# Covering a greasy, lysine-lined helical face on FliJ: a design review

The target was the flagellar protein FliJ from Fusobacteriia, a component of the flagellar export machinery, and the binder was a 63-residue, four-helix minibinder. The site poses a mixed problem. Its center is a greasy helical strip, but lysines crowd its edges, so a binder has to bury nonpolar surface while also answering a good deal of positive charge.

Target sequence: MKNQNISQVDMMRNKSMMGATSQMQQLGKGKRKYSLKMEKTNKKFLAKLMTELKKQVASYGESQQAKGMVSFLNYVEREAGKKEAKKVNAEIKITFAELNFLKQTVKESIVGMEKMEFKWYQIFKKIIIKMMIKQYKLLFEDINK

Starting binder sequence: MDLEKEFIELAKKTDGDDDEIKSLFLEFLKKYPKEMREIFRESKDHPLISMMIDYILDLLDEE

The predicted pose of the binder on its target:
């Protein structure tokens, strides 16, 4: 069976095996000095992504890392979902560790999706994954501004 | 109803142009929004695909 690793949860599992647990332990902690600036549509997508990731993390139990992760995901979901964000130069303040986590998560998701192979009868799935890659790349561009 | 087979037959009439196939897919989403949501809502292998379908449909409904 081919490994189609497009899940953010699958990526977090790989990170815990490699000792990335210490960075995950820093999520939700510290002073939020870095300002995320992004387009309105990317904020909408980011909010939906945070909602879905929360559901996936919650299904994996109540570790200390999971609690910090959920706290961070909740925070970003709220900030990205604010209607005021589209009327002002809205910033989502995060820590450097949180920024690195977002960059790595989005980048590795793109790499994982680009490696996917599809049978001829999986055309819907192929099209959706191509659209997801494009959307993730737009998000990645805004995160790296 | 096998919407994916129907889509494949229509896509064969194109030259495989990515923009044309994407446009046809969006037409299918507009024409069969409930059915398309249902196809991907039950997908346990790829929960983010279901989220992407909902996001696209929400964008189409805004305009």
């Amino acid at each position: 069976m081919k490994n189609q690793n497009i899940s953010q949860v699958d990526m977090m599992r790989n990170k815990s095996m490699m000792g990335a647990t210490s960075q995950m332990q820093q999520l939700g902690k510290g002073k939020r000095k870095y300002s995320l600036k992004m387009e309105k549509t990317n904020k909408k997508f980011l909010a939906k992504l945070m909602t879905e990731l929360k559901k996936q993390v919650a299904s994996y139990g109540e570790s200390q890392q999971a609690k910090g992760m959920v706290s961070f995901l909740n925070y970003v979901e709220r900030e990205a979902g604010k209607k005021e964000a589209k009327k002002v130069n809205a910033e989502i303040k995060i820590t450097f560790a949180e920024l690195n986590f977002l960059k790595q998560t989005v980048k590795e998701s793109i790499v994982g999706m680009e490696k996917m192979e599809f049978k001829w009868y999986q055309i819907f799935k192929k099209i959706i994954i191509k659209m997801m890659i494009k959307q993730y790349k737009l998000l990645f561009e805004d995160i790296n501004k | 109803m096998d919407l994916e087979k129907e889509f494949i037959e229509l896509a064969k009439k194109t030259d495989g142009d990515d923009d044309e196939i994407k446009s046809l897919f969006l037409e299918f989403l507009k024409k069969y929004p409930k059915e398309m949501r249902e196809i991907f809502r039950e997908s346990k292998d790829h929960p983010l695909i279901s989220m992407m379908i909902d996001y696209i449909l929400d964008l189409l409904d805004e305009e």

On the target, Phe124, Ile127, Ile128 and Met131 form the strip, with Lys125, Lys130 and Lys134 close by. A second target helix contributes Lys44, Phe45, Lys48 and Glu52. Both the structures and the verdicts below are computed, not measured: each effect on binding reflects how a structure prediction model judged the interface. Each variant is compared with the incumbent, the best design up to that point.

## 1. Replacements at positions 3, 4 and 25

This variant combined leucine 3 to tyrosine, glutamate 4 to phenylalanine and phenylalanine 25 to methionine. In the starting design, Leu3 on helix 1 packed against target Phe124. Its neighbor Glu4 used its side chain to hydrogen-bond to the backbone of target Ile123 and Phe124. Phe25, on helix 2, covered target Phe124, Ile127, Ile128 and Met131.

The variant underperformed the incumbent by a wide margin in silico, and the starting design stayed in place. Tyr3 had no lasting contact with the target, Phe4 kept only target Phe124, and Met25 lost target Met131. A likely factor is that phenylalanine's nonpolar side chain cannot replace glutamate's hydrogen bonds, but the three effects cannot be separated.

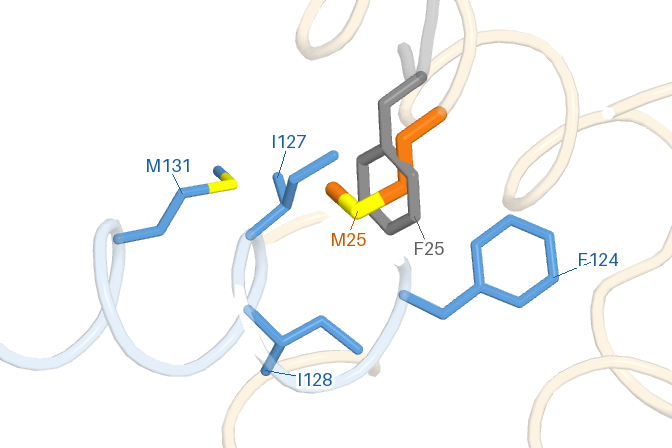
Close-up of phenylalanine 25 to methionine, old side chain gray and new one orange, with target Phe124, Ile127, Ile128 and Met131 in blue. Here and below, any dashes link polar atoms that lie close in one sampled model; some don't hold up in repeat predictions, and the text doesn't count them.

## 2. Replacements at positions 4 and 18

Here glutamate 4 to alanine was paired with aspartate 18 to arginine. Glu4 held the backbone hydrogen bonds just described, while Asp18, on helix 2, formed a salt bridge with target Lys130.

The calculation strongly disfavored the pair, and the incumbent was kept. The model did not settle on a reliable placement, so no new contacts can be read. The chemistry still suggests a reason: alanine cannot make glutamate's hydrogen bonds, and arginine puts positive charge where the target is already positive.

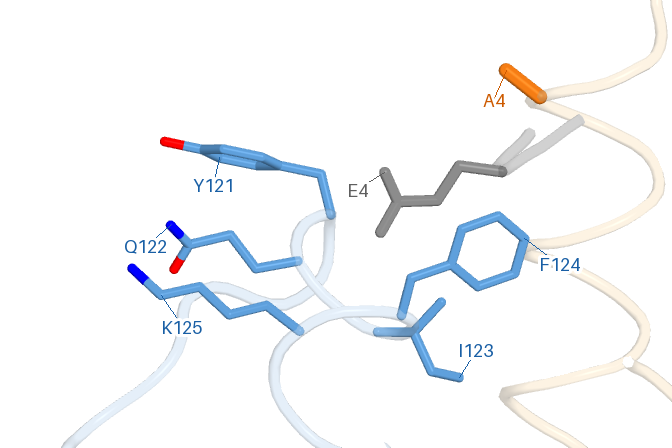
Close-up of glutamate 4 to alanine, laid onto the earlier design's pose, with target Tyr121, Gln122, Ile123, Phe124 and Lys125.

## 3. Replacements at positions 4 and 8

Glutamate 4 to aspartate kept the charge but shortened the side chain. Isoleucine 8 to threonine, one turn along helix 1, changed a residue that packed on target Ile123.

This variant ranked far lower than the incumbent in the calculation and was not carried forward. Asp4 still packed on target Phe124 but lost the backbone hydrogen bonds, and Thr8 made only slight contact with target Ile123. Aspartate's shorter reach may explain the first loss and threonine's smaller, more polar side chain the second, though their shares are unknown.

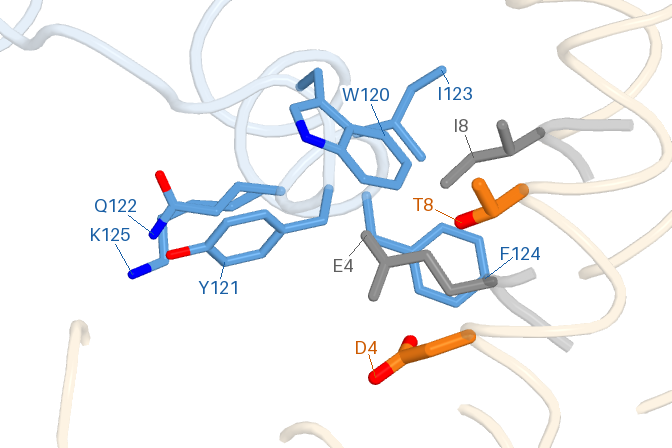
Close-up of glutamate 4 to aspartate and isoleucine 8 to threonine, near target Trp120, Tyr121, Gln122, Ile123, Phe124 and Lys125.

## 4. Replacements at positions 7 and 40

Two aromatic residues were changed together: phenylalanine 7 to leucine on helix 1 and phenylalanine 40 to isoleucine on helix 3. Phe7 packed on target Ile123, Phe124 and Ile127, and Phe40 on target Phe124.

It was expected to be a much weaker binder, so the starting design remained the incumbent. The predicted placement was again too uncertain to yield contacts. Both replacements stayed greasy but gave up an aromatic ring, which may have cost coverage around target Phe124.

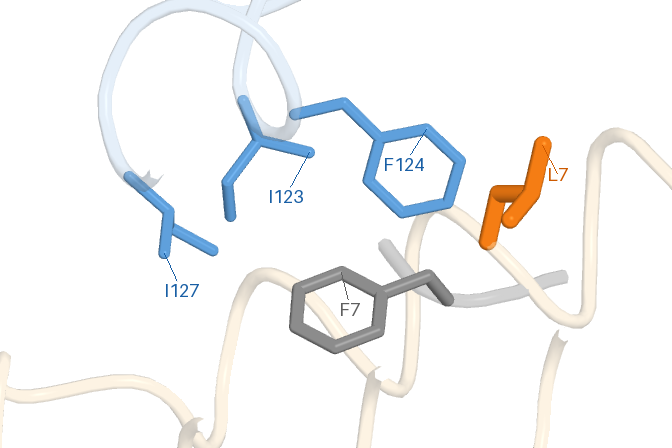
Close-up of phenylalanine 7 to leucine, laid onto the earlier design's pose, with target Ile123, Phe124 and Ile127.

## 5. Replacements at positions 52 and 55

On helix 4, methionine 52 to glutamine was joined by tyrosine 55 to glutamate. Met52 packed on target Ile128, Met131, Met132 and Gln135. Tyr55 packed on target Lys44, Phe45 and Lys48, and its side chain hydrogen-bonded to the backbone of target Thr41.

In silico the variant fell far behind the incumbent, which was retained. Gln52 kept its neighbors and hydrogen-bonded to target Gln135, whereas Glu55 was left with only slight contact with target Lys48 and Gln135. Farther away, Glu4 lost its backbone hydrogen bonds. Glutamate's charge might seem suited to the nearby lysines, but it probably did not make up for the lost aromatic surface.

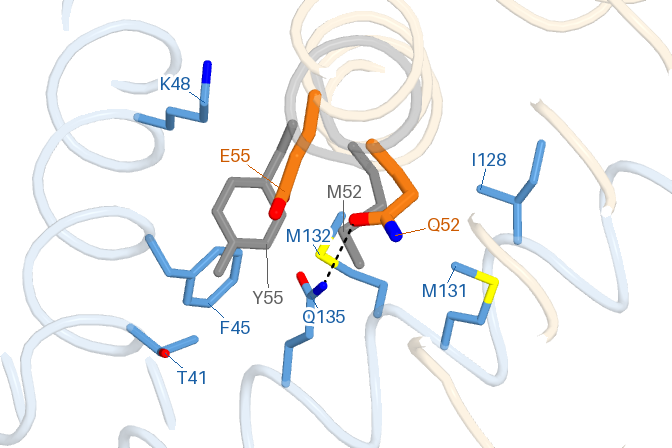
Close-up of methionine 52 to glutamine and tyrosine 55 to glutamate, with target Thr41, Phe45, Lys48, Ile128, Met131, Met132 and Gln135.

## 6. Replacements at positions 21 and 49

This variant joined isoleucine 21 to leucine on helix 2 with isoleucine 49 to tyrosine at the start of helix 4. Ile21 packed on target Ile127, and Ile49 on target Lys125, Ile128 and Ile129.

It outperformed the incumbent in silico, and both replacements were carried forward. Tyr49 kept the old contacts and added target Asn5, while Leu21 made only slight contact with target Ile127. Tyr55 also gained a hydrogen bond to target Gln135. Tyrosine's larger aromatic surface may have helped, but the pair was not separated.

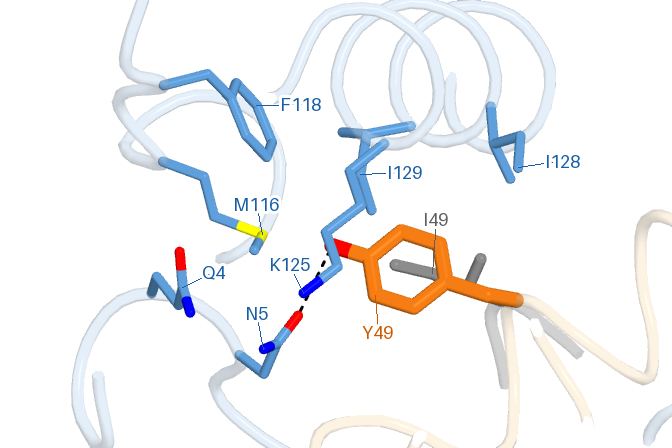
Close-up of isoleucine 49 to tyrosine, with target Gln4, Asn5, Met116, Phe118, Lys125, Ile128 and Ile129.

## 7. Replacements at positions 25, 59 and 62

Phenylalanine 25 to leucine was combined with leucine 59 to phenylalanine and glutamate 62 to aspartate, the last two near the end of helix 4. Phe25 covered the target's greasy strip, Leu59 lightly touched target Lys44, and Glu62 formed a salt bridge with that lysine.

The calculation disfavored this variant heavily, leaving the incumbent unchanged. Leu25 kept target Phe124 and Ile127 but lost Ile128 and Met131. Phe59 reached target Thr41, and Asp62 preserved the salt bridge. Glu4's hydrogen bonds also disappeared. Leucine's smaller surface may have contributed, but the contacts do not show which replacement mattered most.

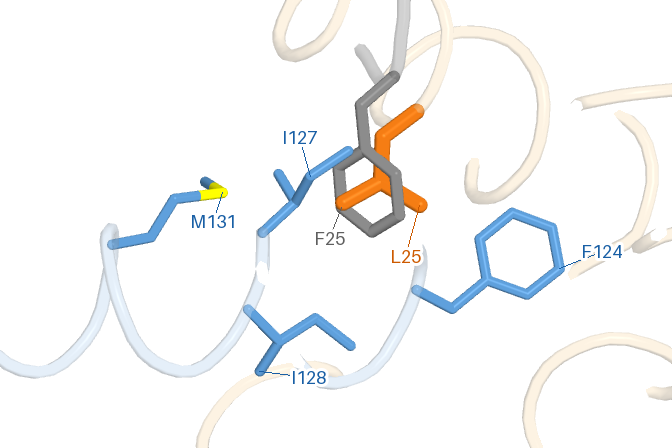
Close-up of phenylalanine 25 to leucine, with target Phe124, Ile127, Ile128 and Met131.

## 8. Replacements at positions 4 and 49

Glutamate 4 to asparagine was tried with tyrosine 49 to aspartate. Glu4 held its backbone hydrogen bonds, and Tyr49 packed on target Asn5, Lys125, Ile128 and Ile129.

A far weaker binder was expected, and the incumbent stood. Asn4 kept only packing on target Phe124. Asp49 gained a salt bridge with target Lys125 but lost Asn5 and Ile129. The new charge pairing evidently did not offset the combined losses, perhaps because a small charged residue covers greasy surface poorly.

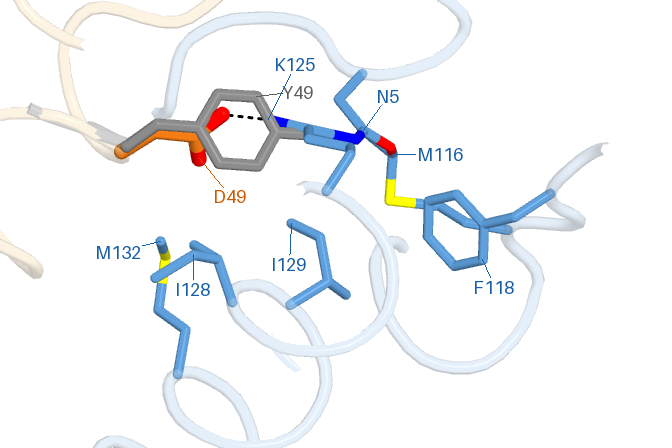
Close-up of tyrosine 49 to aspartate, with target Asn5, Met116, Phe118, Lys125, Ile128, Ile129 and Met132.

## 9. Replacements at positions 30, 49 and 53

The three replacements were lysine 30 to arginine on helix 2, and tyrosine 49 to isoleucine and isoleucine 53 to leucine on helix 4. Lys30 had no lasting target contact, Tyr49 packed as before, and Ile53 sat on target Ile128.

The calculation put this variant level with the incumbent, which was kept. Arg30 still made no lasting contact, Leu53 held target Ile128, and Ile49 retained target Lys125 and Ile128. Each replacement preserved the character of the original, which fits the small net effect. With isoleucine back at 49 and no clear penalty, tyrosine's part in the earlier gain is uncertain.

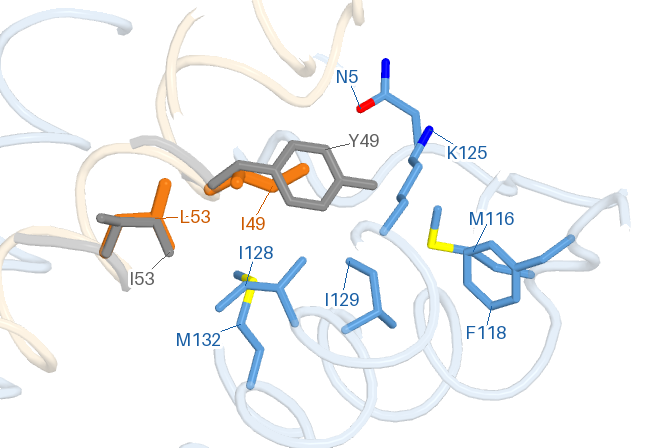
Close-up of tyrosine 49 to isoleucine and isoleucine 53 to leucine, with target Asn5, Met116, Phe118, Lys125, Ile128, Ile129 and Met132.

## 10. Replacements at positions 47 and 55

Proline 47 to glutamate, in the loop before helix 4, accompanied tyrosine 55 to tryptophan. Pro47 packed on target Gln56. Tyr55 packed on target Lys44, Phe45, Lys48 and Gln135, with hydrogen bonds to Gln135 and to the backbone of Thr41.

The variant ranked lower in silico, by a plain margin, and was dropped. Trp55 packed more widely, adding target Met132, and kept the Gln135 hydrogen bond but lost the one to Thr41. Glu47 only grazed target Glu52. Like charges at that contact are one plausible cost.

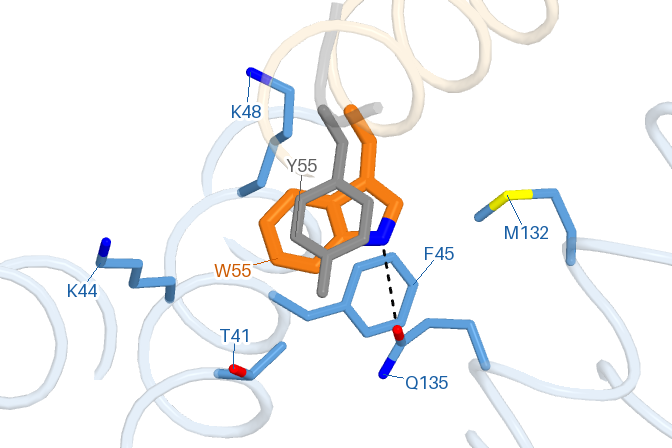
Close-up of tyrosine 55 to tryptophan, with target Thr41, Lys44, Phe45, Lys48, Met132 and Gln135.

## 11. Replacements at positions 4 and 18

Glutamate 4 to serine came with aspartate 18 to glycine. As before, Glu4 hydrogen-bonded to the target's backbone, and Asp18 paired with target Lys130.

The result was far below the incumbent in the calculation, so neither replacement was adopted. Ser4 made only slight contact with target Phe124, and Gly18 had no lasting contact. Serine is short, and glycine has no charge to offer Lys130, so both anchoring interactions were lost together.

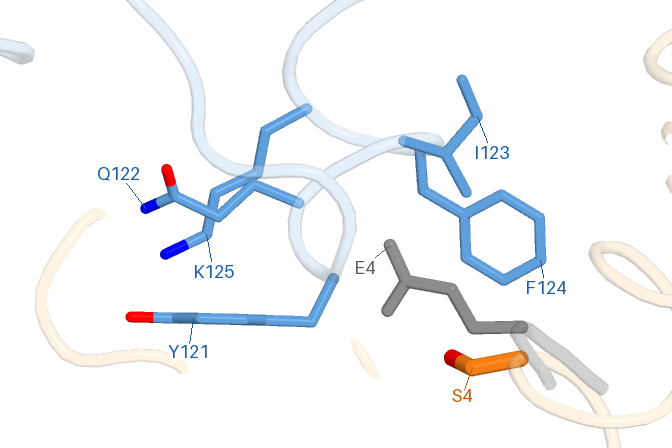
Close-up of glutamate 4 to serine, with target Tyr121, Gln122, Ile123, Phe124 and Lys125.

## 12. Replacements at positions 40, 45 and 48

Phenylalanine 40 to tyrosine was grouped with two loop replacements, aspartate 45 to glutamate and leucine 48 to proline. Phe40 packed on target Phe124 and Ile128. Asp45 contacted target Asn5, including a hydrogen bond, and formed a salt bridge with Lys125. Leu48 packed on target Gln8, Glu52 and Met132.

The calculation favored this variant, and all three replacements entered the new incumbent. Tyr40 added target Lys125, Glu45 kept the salt bridge but lost Asn5, and Pro48 kept only Glu52. Nearby, His46 gained a hydrogen bond to target Gln56. Tyr40 kept its aromatic ring, which may have helped, but no single replacement can be credited.

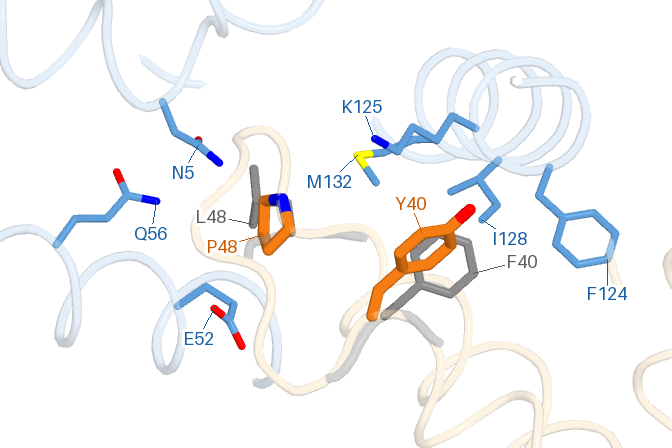
Close-up of leucine 48 to proline and phenylalanine 40 to tyrosine, with target Asn5, Glu52, Gln56, Phe124, Lys125, Ile128 and Met132.

## 13. Replacements at positions 4, 7 and 49

This variant carried glutamate 4 to glutamine, phenylalanine 7 to methionine and tyrosine 49 to tryptophan. Glu4 and Phe7 both worked around target Ile123 and Phe124, with Phe7 also reaching Ile127. Tyr49 packed on target Lys125, Ile128 and Ile129.

It trailed the incumbent by a wide margin in silico and was set aside. Gln4 had no lasting contact and Met7 kept only target Phe124, while Trp49 retained all of tyrosine's neighbors. The visible losses therefore lie on helix 1, where glutamate's charge and phenylalanine's ring were both removed.

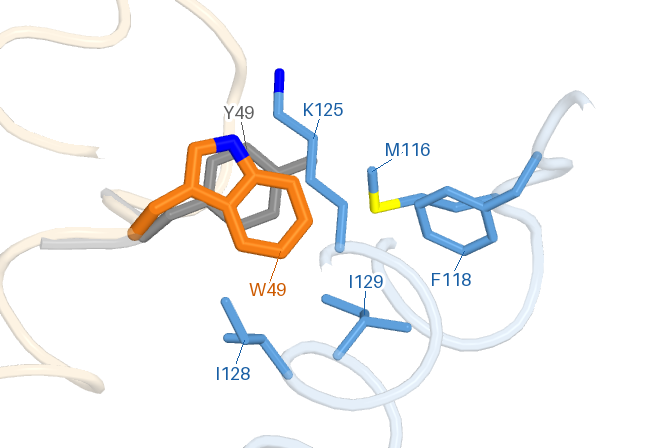
Close-up of tyrosine 49 to tryptophan, with target Met116, Phe118, Lys125, Ile128 and Ile129.

## 14. Replacements at positions 25 and 53

Phenylalanine 25 to leucine returned, this time with isoleucine 53 to leucine. Phe25 spanned target Phe124, Ile127, Ile128 and Met131, and Ile53 packed on target Ile128.

No real difference from the incumbent was predicted, and the incumbent was retained. Leu25 kept only target Phe124, Leu53 held Ile128, and Glu4 lost its hydrogen bonds. Leu21 regained target Ile127, and Met51 reached Tyr136. These gains may have balanced the losses, but the contacts alone would have suggested a worse result.

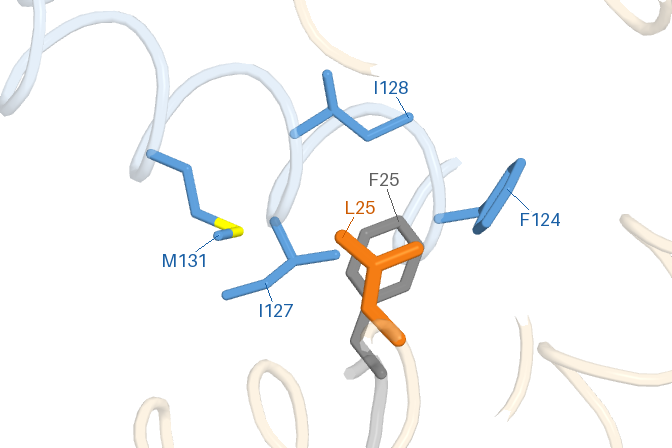
Close-up of phenylalanine 25 to leucine, with target Phe124, Ile127, Ile128 and Met131.

## 15. Replacements at positions 7, 59 and 62

Phenylalanine 7 to leucine was combined with leucine 59 to methionine and glutamate 62 to methionine. Phe7 packed on target Ile123, Phe124 and Ile127, Leu59 lightly touched target Thr41 and Lys44, and Glu62 formed a salt bridge with Lys44.

The variant was expected to bind far more weakly, and the incumbent held. Leu7 kept only target Phe124, and Met59 packed on Thr41. Met62 packed on Lys44 but, being uncharged, could not form the salt bridge. Glu4's hydrogen bonds also vanished. Lost aromatic surface and lost charge pairing both fit the result, in unknown proportion.

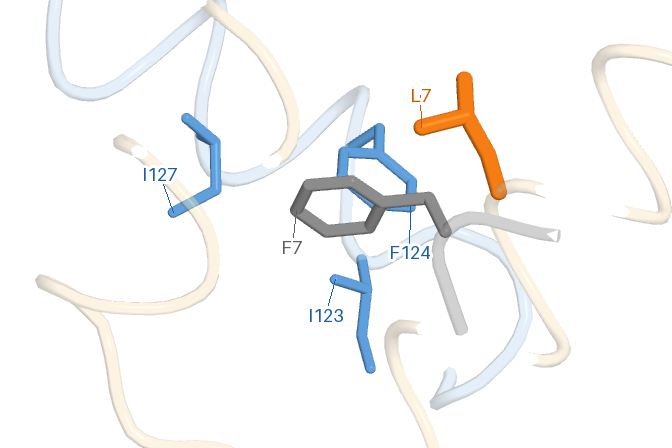
Close-up of phenylalanine 7 to leucine, with target Ile123, Phe124 and Ile127.

## 16. Replacements at positions 15 and 22

Aspartate 15 to glycine, in a loop, was paired with lysine 22 to threonine on helix 2. Asp15 had no lasting target contact. Lys22 packed on target Met131 but sat near Lys134, which carries the same charge.

The calculation found the variant about equal to the incumbent, which stayed in place. Neither Gly15 nor Thr22 made lasting contact. Relief from the like charge may have offset the lost packing on Met131.

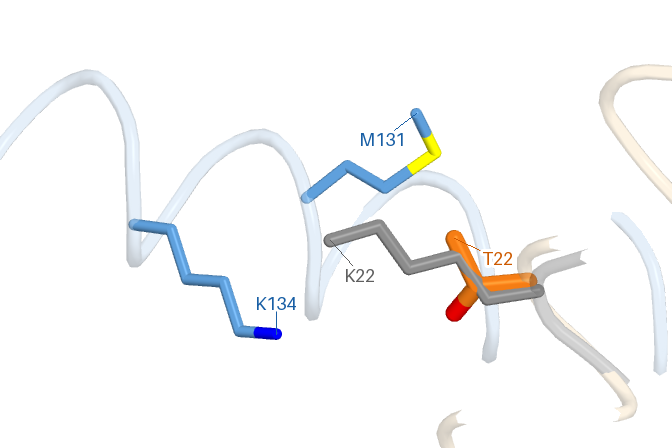
Close-up of lysine 22 to threonine, with target Met131 and Lys134.

## The final design

The best design overall was the incumbent set by variant 12. It differs from the start by leucine 21, tyrosine 40, glutamate 45, proline 48 and tyrosine 49, and it is predicted to be a far stronger binder than the starting design.

Final binder sequence: MDLEKEFIELAKKTDGDDDELKSLFLEFLKKYPKEMREIYRESKEHPPYSMMIDYILDLLDEE

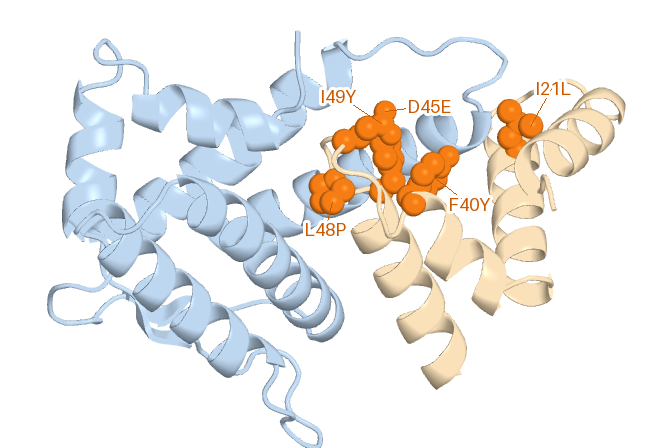
The whole final complex, target pale blue and binder pale orange, with the side chains that differ from the start shown as orange spheres.

## What this target wants from a binder

The predictions favor a glutamate at binder position 4, where its side chain can hydrogen-bond to the backbone of target Ile123 and Phe124. Phenylalanine, alanine, aspartate, asparagine, serine and glutamine all came with large predicted losses, though always alongside other replacements. The contact is not the whole story, since variant 14 lost it without a clear penalty.

Beside it, position 7 appears to want phenylalanine: leucine and methionine fared badly, again in combinations. Position 25 is more forgiving, because leucine was tolerated in one pairing. At position 40, an aromatic residue is the safer choice, and isoleucine was tried only together with a change at 7.

On helix 4, position 55 favors tyrosine, which joins aromatic packing to hydrogen bonding. Position 49 accepted isoleucine or tyrosine, while aspartate and tryptophan appeared only in variants that also lost Glu4. Position 53 accepted isoleucine or leucine.

Around the rim, the predictions favor acidic residues facing lysines: Asp18 toward target Lys130, Glu45 toward Lys125, and Glu62 toward Lys44. The evidence at 18 and 62 comes from combined changes, and keeping the salt bridge with aspartate at 62 did not rescue variant 7. What to avoid, on these predictions, is trading away Glu4 or Phe7, placing positive charge near the target's lysines, or expecting a new salt bridge to pay for lost greasy contact.